Side-chain recognition between an antibody Fv and a DUF2442 protein

The target is a bacterial DUF2442 domain-containing protein: MFTEVVKAEYAGGYRVRLWFNDHVEKTVDLENSLRGKVFEPLKNPELFKRFSVKFNTIEWENGADFAPEYLYALPVAD

The starting binder is an antibody Fv: VH: EVQLQQSGAELVRPGALVKLSCKASGFTTNKFYAHWVKQRPEQGLEWIGWINRLDGEIIYDPRFRGKASITADTSSNTAYLQLSSLTSEDAAVYYCATAPYLHSYSLKYWGQGTTLTVSA VL: DIQMTQSPSSLFASLGGKVTITCKASQDVEINVAWFQHKPGKGPRLLIHYTFVLAPGIPSRFSGSGSGRDYSFSISNLEPEDIATYYCLQTFGLLTFGGGTKLEIK

Structure prediction before any mutation:
């Protein structure tokens, strides 16, 4: 019912491995998702790595975040 | 639960200016931002623009540049839509909408709408 | 600017039946499509976002699919409460709605 990210790990490049509350585990590629002013700094790989799980999703120090449902709908990356 | 409360109906004269408001409550974060949408009978829904409270970015559909001005007051969780040089084409219902996450354009939460009437 | 061409503009259907509405984007929108129900006197209601994800509280008789430029939305087991205008929305670029589909049930 509610999609929640429960765990996330950096997976190289702009990829993040995600664990959801329904036990789905997937790696997604966010390179093409970094659109807009608040996301532009995250194209720097050192800043991209600095995310945490907050409010049931991934969030960066500058406040950028994604809807957990968006992350859930993205195709699996290799 | 997130709720959006919009200001009441407006009756205005051609050429005037009006400022509509949208107050949000029930967010668990301070990342409120707002989209504004125009609805005319027979014309459907038109996106006007949005304001991102987090970084202050304001983006308009080109059709509304010069007509619409979007602002926000973060201390009151209120977004505003100002419409200038009003004509009969501006008579519509105006909605605000938002979502709980910054990268979320699903427009999950909607206000009740504000009816704007422009008297001839 | 990304255009959404929604078809058909109006529909007549029977109770218990099924309808399908389509939207074609002028470019690839990478699953960033939502579907809304709009009834007079109320704000629009989100039914589906990200092409196929049901919003909370939306029954499974609503469904969506698609990829690239081509997206579809269906309602099965039509009920009287489904009389409304339906809109697609792309959220890949500057938001644009489809032209709407007015559904009437007989």
């Amino acid at each position: 019912m509610f999609t929640e990210v429960v765990k996330a790990e950096y997976a190289g490049g702009y990829r993040v491995r995600l664990w959801f509350n329904d036990h789905v585990e997937k790696t997604v590629d966010l390179e093409n998702s970094l659109r807009g002013k608040v996301f532009e700094p995250l194209k720097n790989p050192e800043l991209f790595k600095r995310f945490s799980v907050k409010f049931n999703t991934i969030e960066w120090e500058n406040g950028a975040d994604f809807a957990p449902e968006y992350l859930y709908a993205l195709p699996v990356a290799d | 639960e997130v709720q959006l409360q919009q200001s009441g109906a407006e009756l205005v004269r051609p050429g005037a200016l009006v400022k509509l408001s949208c107050k949000a409550s029930g967010f668990t974060t301070n990342k409120f931002y707002a989209h504004w949408v125009k609805q005319r009978p027979e014309q459907g829904l038109e996106w006007i623009g949005w304001i991102n409270r987090l970084d202050g970015e304001i983006i308009y559909d080109p059709r509304f540049r010069g007509k619409a001005s979007i602002t926000a007051d973060t201390s009151s969780n209120t977004a505003y839509l100002q419409l200038s040089s009003l004509t009969s084409e501006d008579a519509a219902v105006y909605y605000c909408a938002t979502a709980p996450y910054l990268h979320s354009y699903s427009l999950k939460y909607w206000g009740q709408g504000t009816t704007l009437t422009v008297s001839a | 600017d990304i255009q959404m061409t929604q078809s058909p503009s109006s529909l007549f259907a029977s109770l218990g039946g099924k309808v399908t509405i389509t939207c074609k984007a002028s470019q690839d929108v990478e699953i960033n499509v939502a579907w809304f129900q709009h009834k007079p006197g109320k704000g629009p209601r989100l039914l589906i976002h990200y092409t196929f994800v049901l919003a909370p509280g939306i029954p499974s008789r609503f469904s969506g699919s698609g990829s690239g430029r081509d997206y579809s939305f269906s309602i099965s087991n039509l009920e009287p409460e489904d009389i409304a205008t339906y809109y697609c929305l792309q959220t890949f670029g500057l938001l644009t709605f489809g032209g709407g589909t007015k559904l009437e049930i007989k």

Binder residues are marked HC (heavy chain) or LC (light chain) and numbered sequentially along each chain; unmarked residues belong to the target. All structures and binding effects here are inferred by computation, not observed.

The site includes helical stretches at K37–F39 and P68–Y70 and a loop from N62 to A67. CDR-H3 lies along this loop, CDR-H2 lies by K37 and V38, and CDR-L2 faces E69, Y70 and A73. Each mutant is made from the reference, the best design so far, and compared with it.

LC P56→V/F92→G improves predicted engagement of the target. LC V56 in CDR-L2 touches F2, as proline did. In CDR-L3, ring packing on R35 gives way to a backbone hydrogen bond with it, and HC H103 gains a bond to the S33 backbone. Glycine may allow a closer approach, but neither swap is tested alone. This mutant becomes the reference.

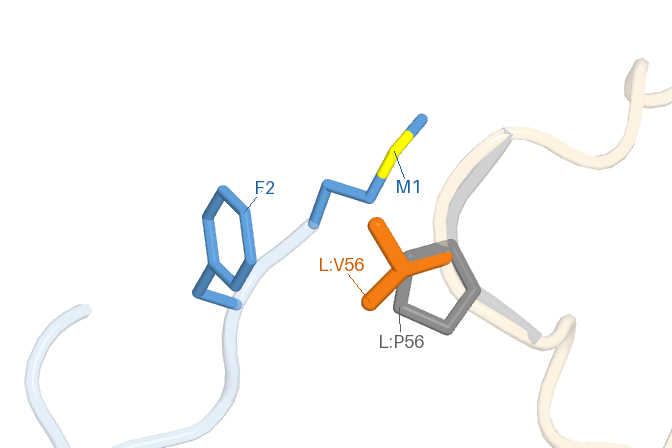
LC P56→V beside target M1 and F2, with the old side chain gray, the new one orange and target residues blue. Only one of the repeated predictions is pictured each time, with dashes for its possible hydrogen bonds; a bond that most other predictions lack is treated as absent in the text.

HC L54→F gives a much better predicted binder. Leucine at this CDR-H2 position touches only G63, whereas phenylalanine also reaches V38 and N62. The broad ring probably covers the surface exposed beside the glycine more fully. The swap is carried forward.

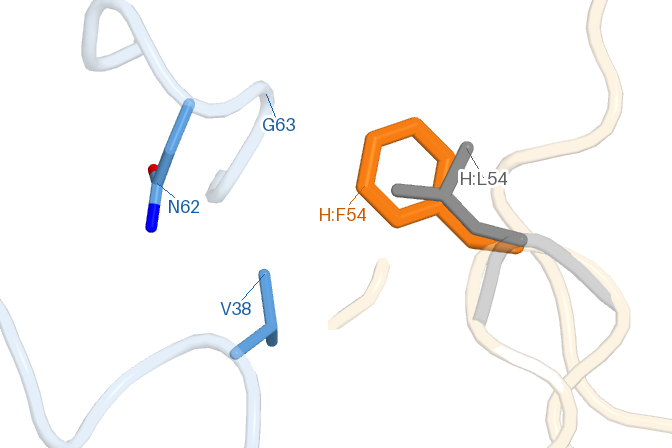
HC L54→F with target V38, N62 and G63.

After LC Y50→R, the Fv is expected to bind far more loosely. The CDR-L2 tyrosine rests against E69, Y70 and A73, and with arginine no reliable binding arrangement emerges. A positive charge near E69 apparently cannot replace the ring's packing.

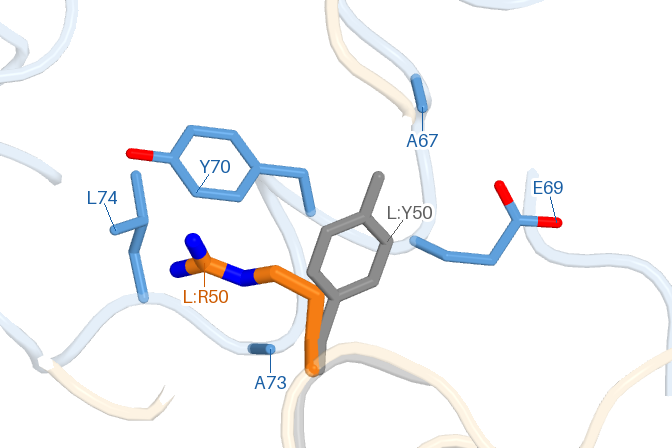
LC Y50→R, overlaid on the reference pose, with target E69, Y70 and A73.

With HC Y101→G, computed affinity falls steeply. This CDR-H3 tyrosine spans T57 and the run from D65 to P68, and the mutant has no dependable docking position. Glycine removes that whole side-chain surface and may also slacken the loop.

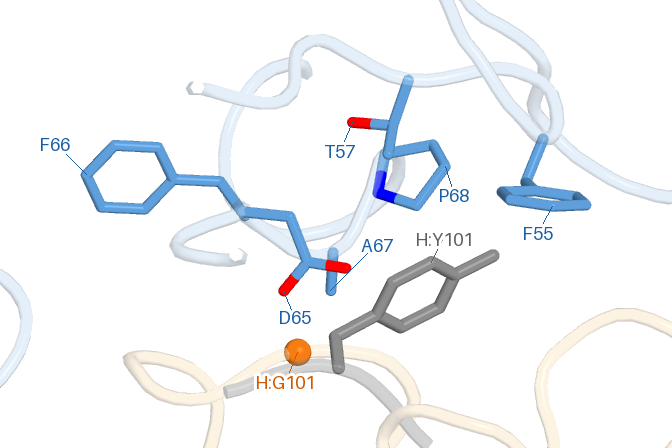
HC Y101→G with target T57, D65, F66, A67 and P68.

The modelled effect of HC D55→Y/L102→H is a large loss of engagement. In CDR-H2, HC Y55 gives up aspartate's contact with K37, settles on V38, N62 and G63, and hydrogen-bonds to the backbone from N62 to A64; HC F54 loses V38. In CDR-H3, HC H102 keeps leucine's contacts with V38, F39 and D65. Competition between neighboring rings, or a polar imidazole on a hydrophobic patch, could outweigh the new bonds.

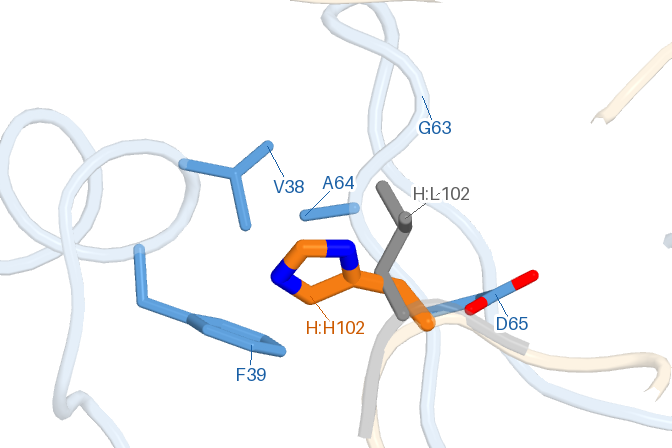
HC L102→H with target V38, F39 and D65.

HC D55→T makes a worse predicted binder. Aspartate lies against K37, but threonine only grazes V38, and HC F54 again loses that valine. A negative charge may be useful near the lysine, although no salt bridge appears.

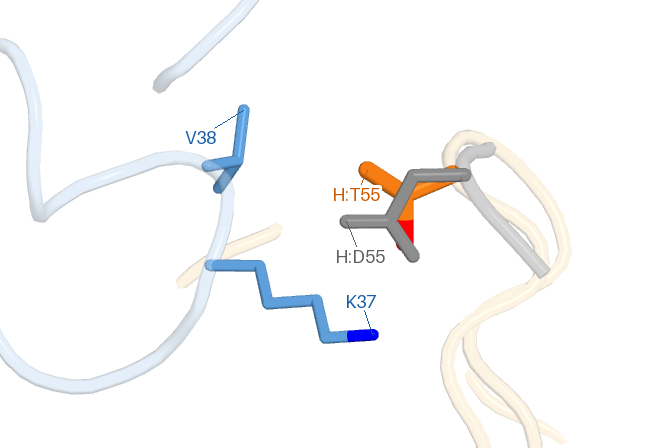
HC D55→T with target K37 and V38.

After HC L102→A, modelled binding is much looser. The backbone hydrogen bond to D65 survives, but alanine touches F39 and A64 where leucine packs against V38 and F39. A methyl group seems too small to cover the hydrophobic pair.

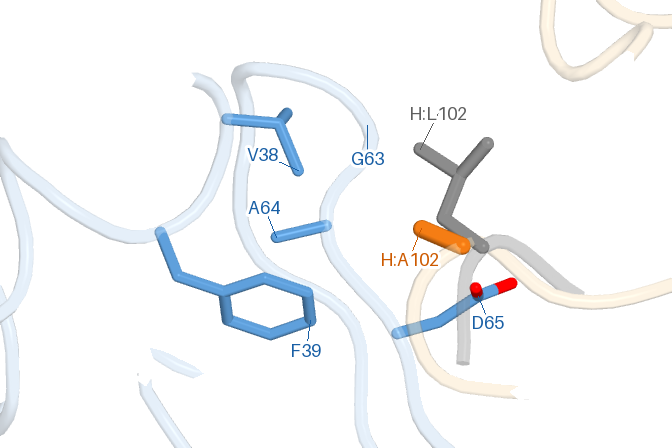
HC L102→A with target V38, F39, A64 and D65.

For HC Y101→F/LC Y50→D, predicted affinity drops sharply. No credible complex forms to replace the tyrosines' packing on D65–P68 and around Y70. One swap removes only a hydroxyl, while the other trades a ring for an acid beside E69. The latter looks harsher, but their effects cannot be separated.

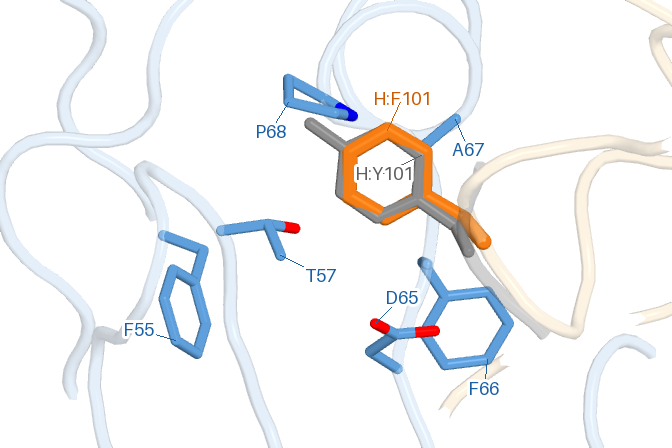
HC Y101→F with target T57, D65, F66, A67 and P68.

LC Y50→D/G92→D greatly reduces computed engagement. The reference's packing around Y70 and backbone bond to R35 give way to an uncertain docking position. Repulsion from E69 and the loss of glycine's flexibility are both plausible causes.

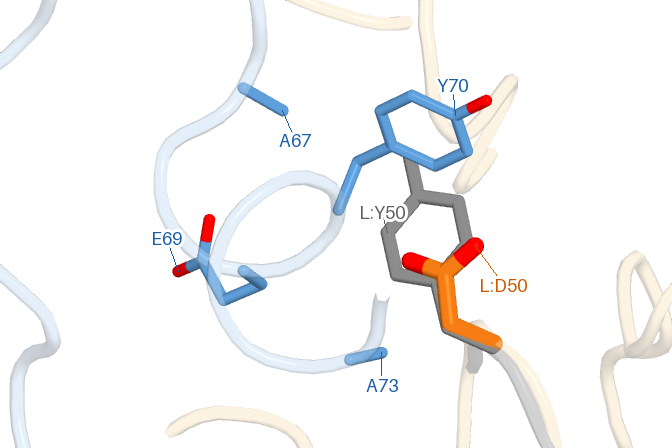
LC Y50→D, overlaid on the reference pose, with target E69, Y70 and A73.

LC F52→M leaves predicted binding about the same. Methionine touches A73 just as phenylalanine does, suggesting that this CDR-L2 contact needs a nonpolar surface but no ring. The reference keeps phenylalanine.

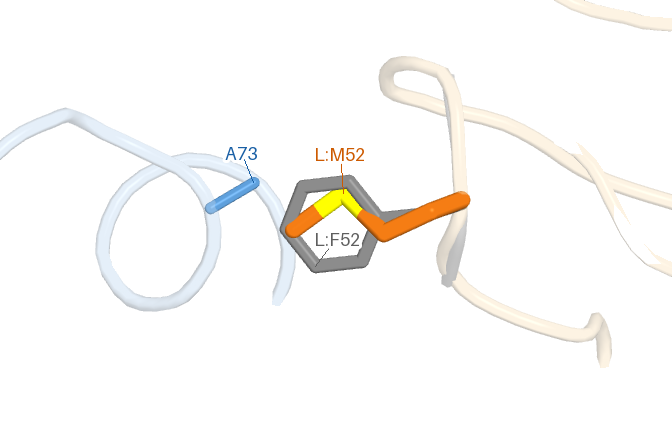
LC F52→M with target A73.

After HC D55→S, the Fv is expected to bind more loosely. Like threonine, serine loses K37 and only brushes V38. A small hydroxyl side chain, branched or not, seems a poor substitute for the carboxylate.

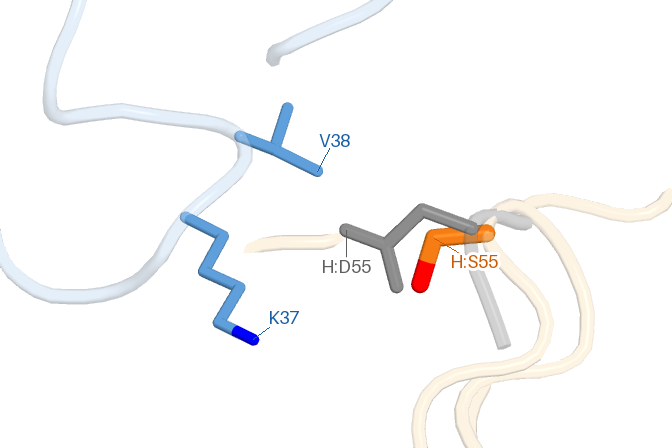
HC D55→S with target K37 and V38.

With HC H103→G, computed affinity rises greatly. Histidine's packing on F39, F66 and Y70 disappears, but the CDR-H3 backbone now hydrogen-bonds to the backbone of A67 as well as D65. HC Y105 comes in against R35 and Y70 and bonds to the S33 backbone, while LC H49 and LC V53 leave E69. Removing the imidazole probably makes room for the tyrosine and lets the main chains pair more closely. This mutant becomes the reference.

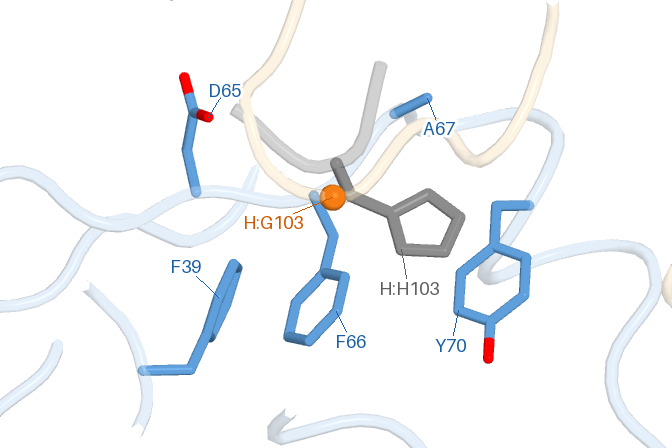
HC H103→G with target F39, D65, F66, A67 and Y70.

HC E57→K strongly reduces modelled engagement. The CDR-H2 glutamate lies against K37 and hydrogen-bonds to its backbone, whereas lysine finds no lasting partner. HC F54 also loses N62, and HC Y105 loses S33 and R35. Repulsion between the lysines may shift the Fv.

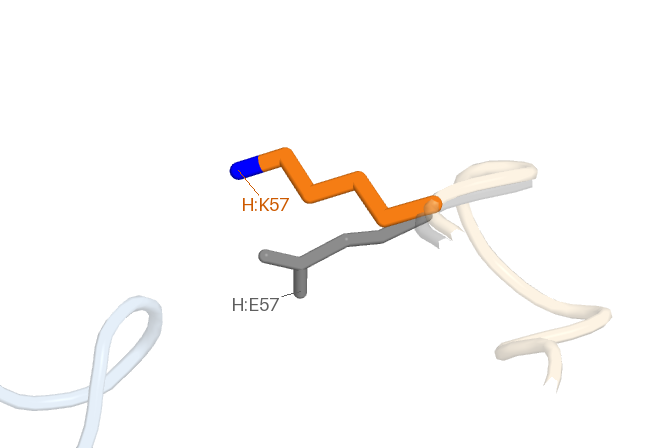
HC E57→K, with the reference binder overlaid on the new pose and no target residue near enough to draw.

HC D55→G/Y105→H is predicted to be a far worse binder. Neither new residue holds a contact with the target. The aspartate was only skimming K37 and V38, while the tyrosine engaged S33, R35, F66 and Y70. LC E30 and LC T91 also lose hydrogen bonds to N32 and R35. The tyrosine is the larger structural loss, but both swaps may contribute.

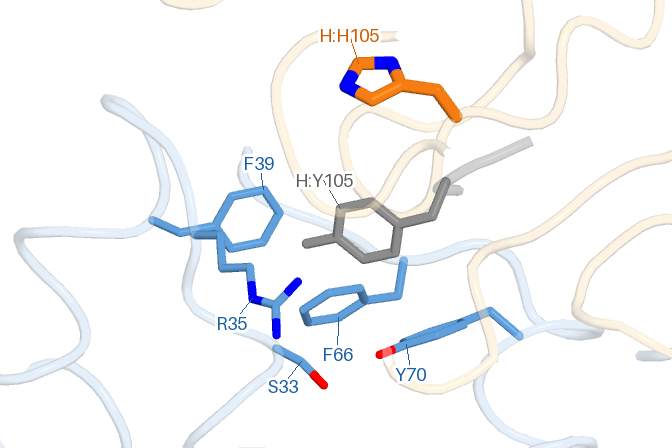
HC Y105→H with target S33, R35, F66 and Y70.

After LC Y50→I, expected binding is much weaker. Isoleucine keeps E69 and Y70 but misses A73; HC F54 loses V38, and HC Y105 loses S33 and R35. Hydrophobicity alone seems insufficient, and tyrosine's flat shape and reach may help seat the whole Fv.

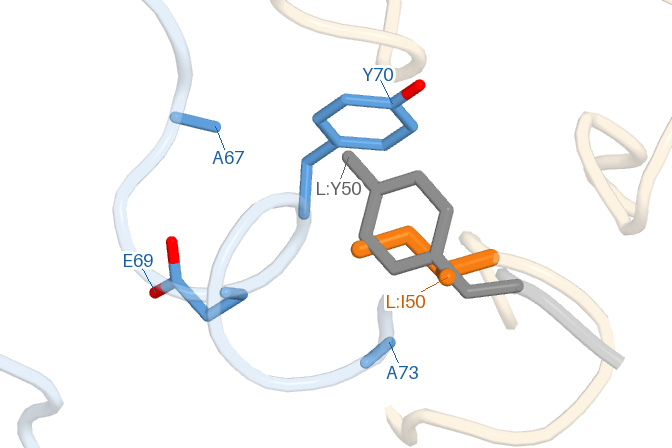
LC Y50→I with target E69, Y70 and A73.

With HC L102→A, now alongside HC G103, predicted affinity again falls steeply. Alanine keeps F39 and the backbone bond to D65 but loses V38, and HC Y105 parts from S33 and Y70. A salt bridge gained between HC K31 and D65 does not appear to make up for the missing bulk.

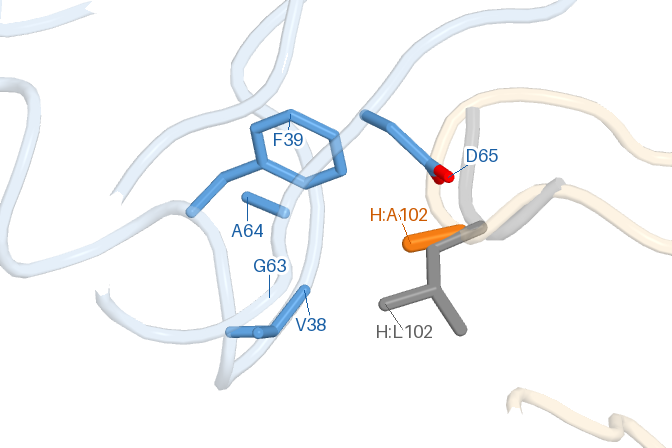
HC L102→A with target V38, F39 and D65.

The computed effect of LC Y50→K is a severe loss of engagement. Tyrosine's contacts with E69, Y70 and A73 give way to no trustworthy arrangement. As with arginine, a flexible cation seems unable to stand in for the ring.

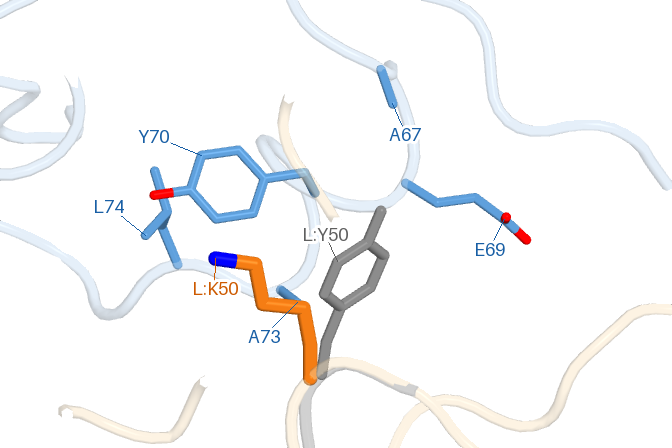
LC Y50→K, overlaid on the reference pose, with target E69, Y70 and A73.

The best design combines HC L54→F/H103→G with LC P56→V/F92→G. It has a confidently modelled interface and is predicted to bind far better than the starting Fv: VH: EVQLQQSGAELVRPGALVKLSCKASGFTTNKFYAHWVKQRPEQGLEWIGWINRFDGEIIYDPRFRGKASITADTSSNTAYLQLSSLTSEDAAVYYCATAPYLGSYSLKYWGQGTTLTVSA VL: DIQMTQSPSSLFASLGGKVTITCKASQDVEINVAWFQHKPGKGPRLLIHYTFVLAVGIPSRFSGSGSGRDYSFSISNLEPEDIATYYCLQTGGLLTFGGGTKLEIK

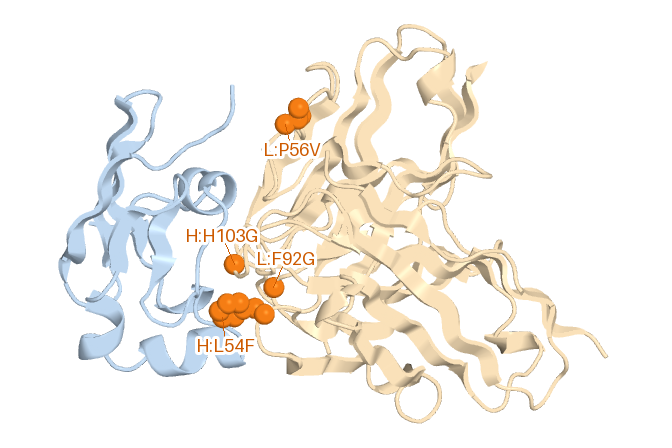
The final complex, with the target pale blue, the binder pale orange and side chains that differ from the start as orange spheres.

Against this target, the predictions favor a CDR-H3 whose backbone pairs with D65 and A67. It needs a large ring at HC Y101 across T57 and D65–P68, leucine's bulk at HC L102 over V38 and F39, and glycine at HC G103, which appears to admit HC Y105 beside R35 and Y70. In CDR-H2 they favor an aromatic at HC F54 and the acids HC D55 and HC E57 near K37. HC K31 pairs with E59 but is untested.

On the light chain, they favor tyrosine at LC Y50 against E69, Y70 and A73, while LC F52 tolerates methionine. The backbone of LC G92 bonds to R35, though its benefit cannot be separated from that of LC V56. The changes to avoid are shrinking HC Y101 or HC L102, neutralizing HC D55, reversing the charge of HC E57, and replacing LC Y50 with a charged or aliphatic side chain.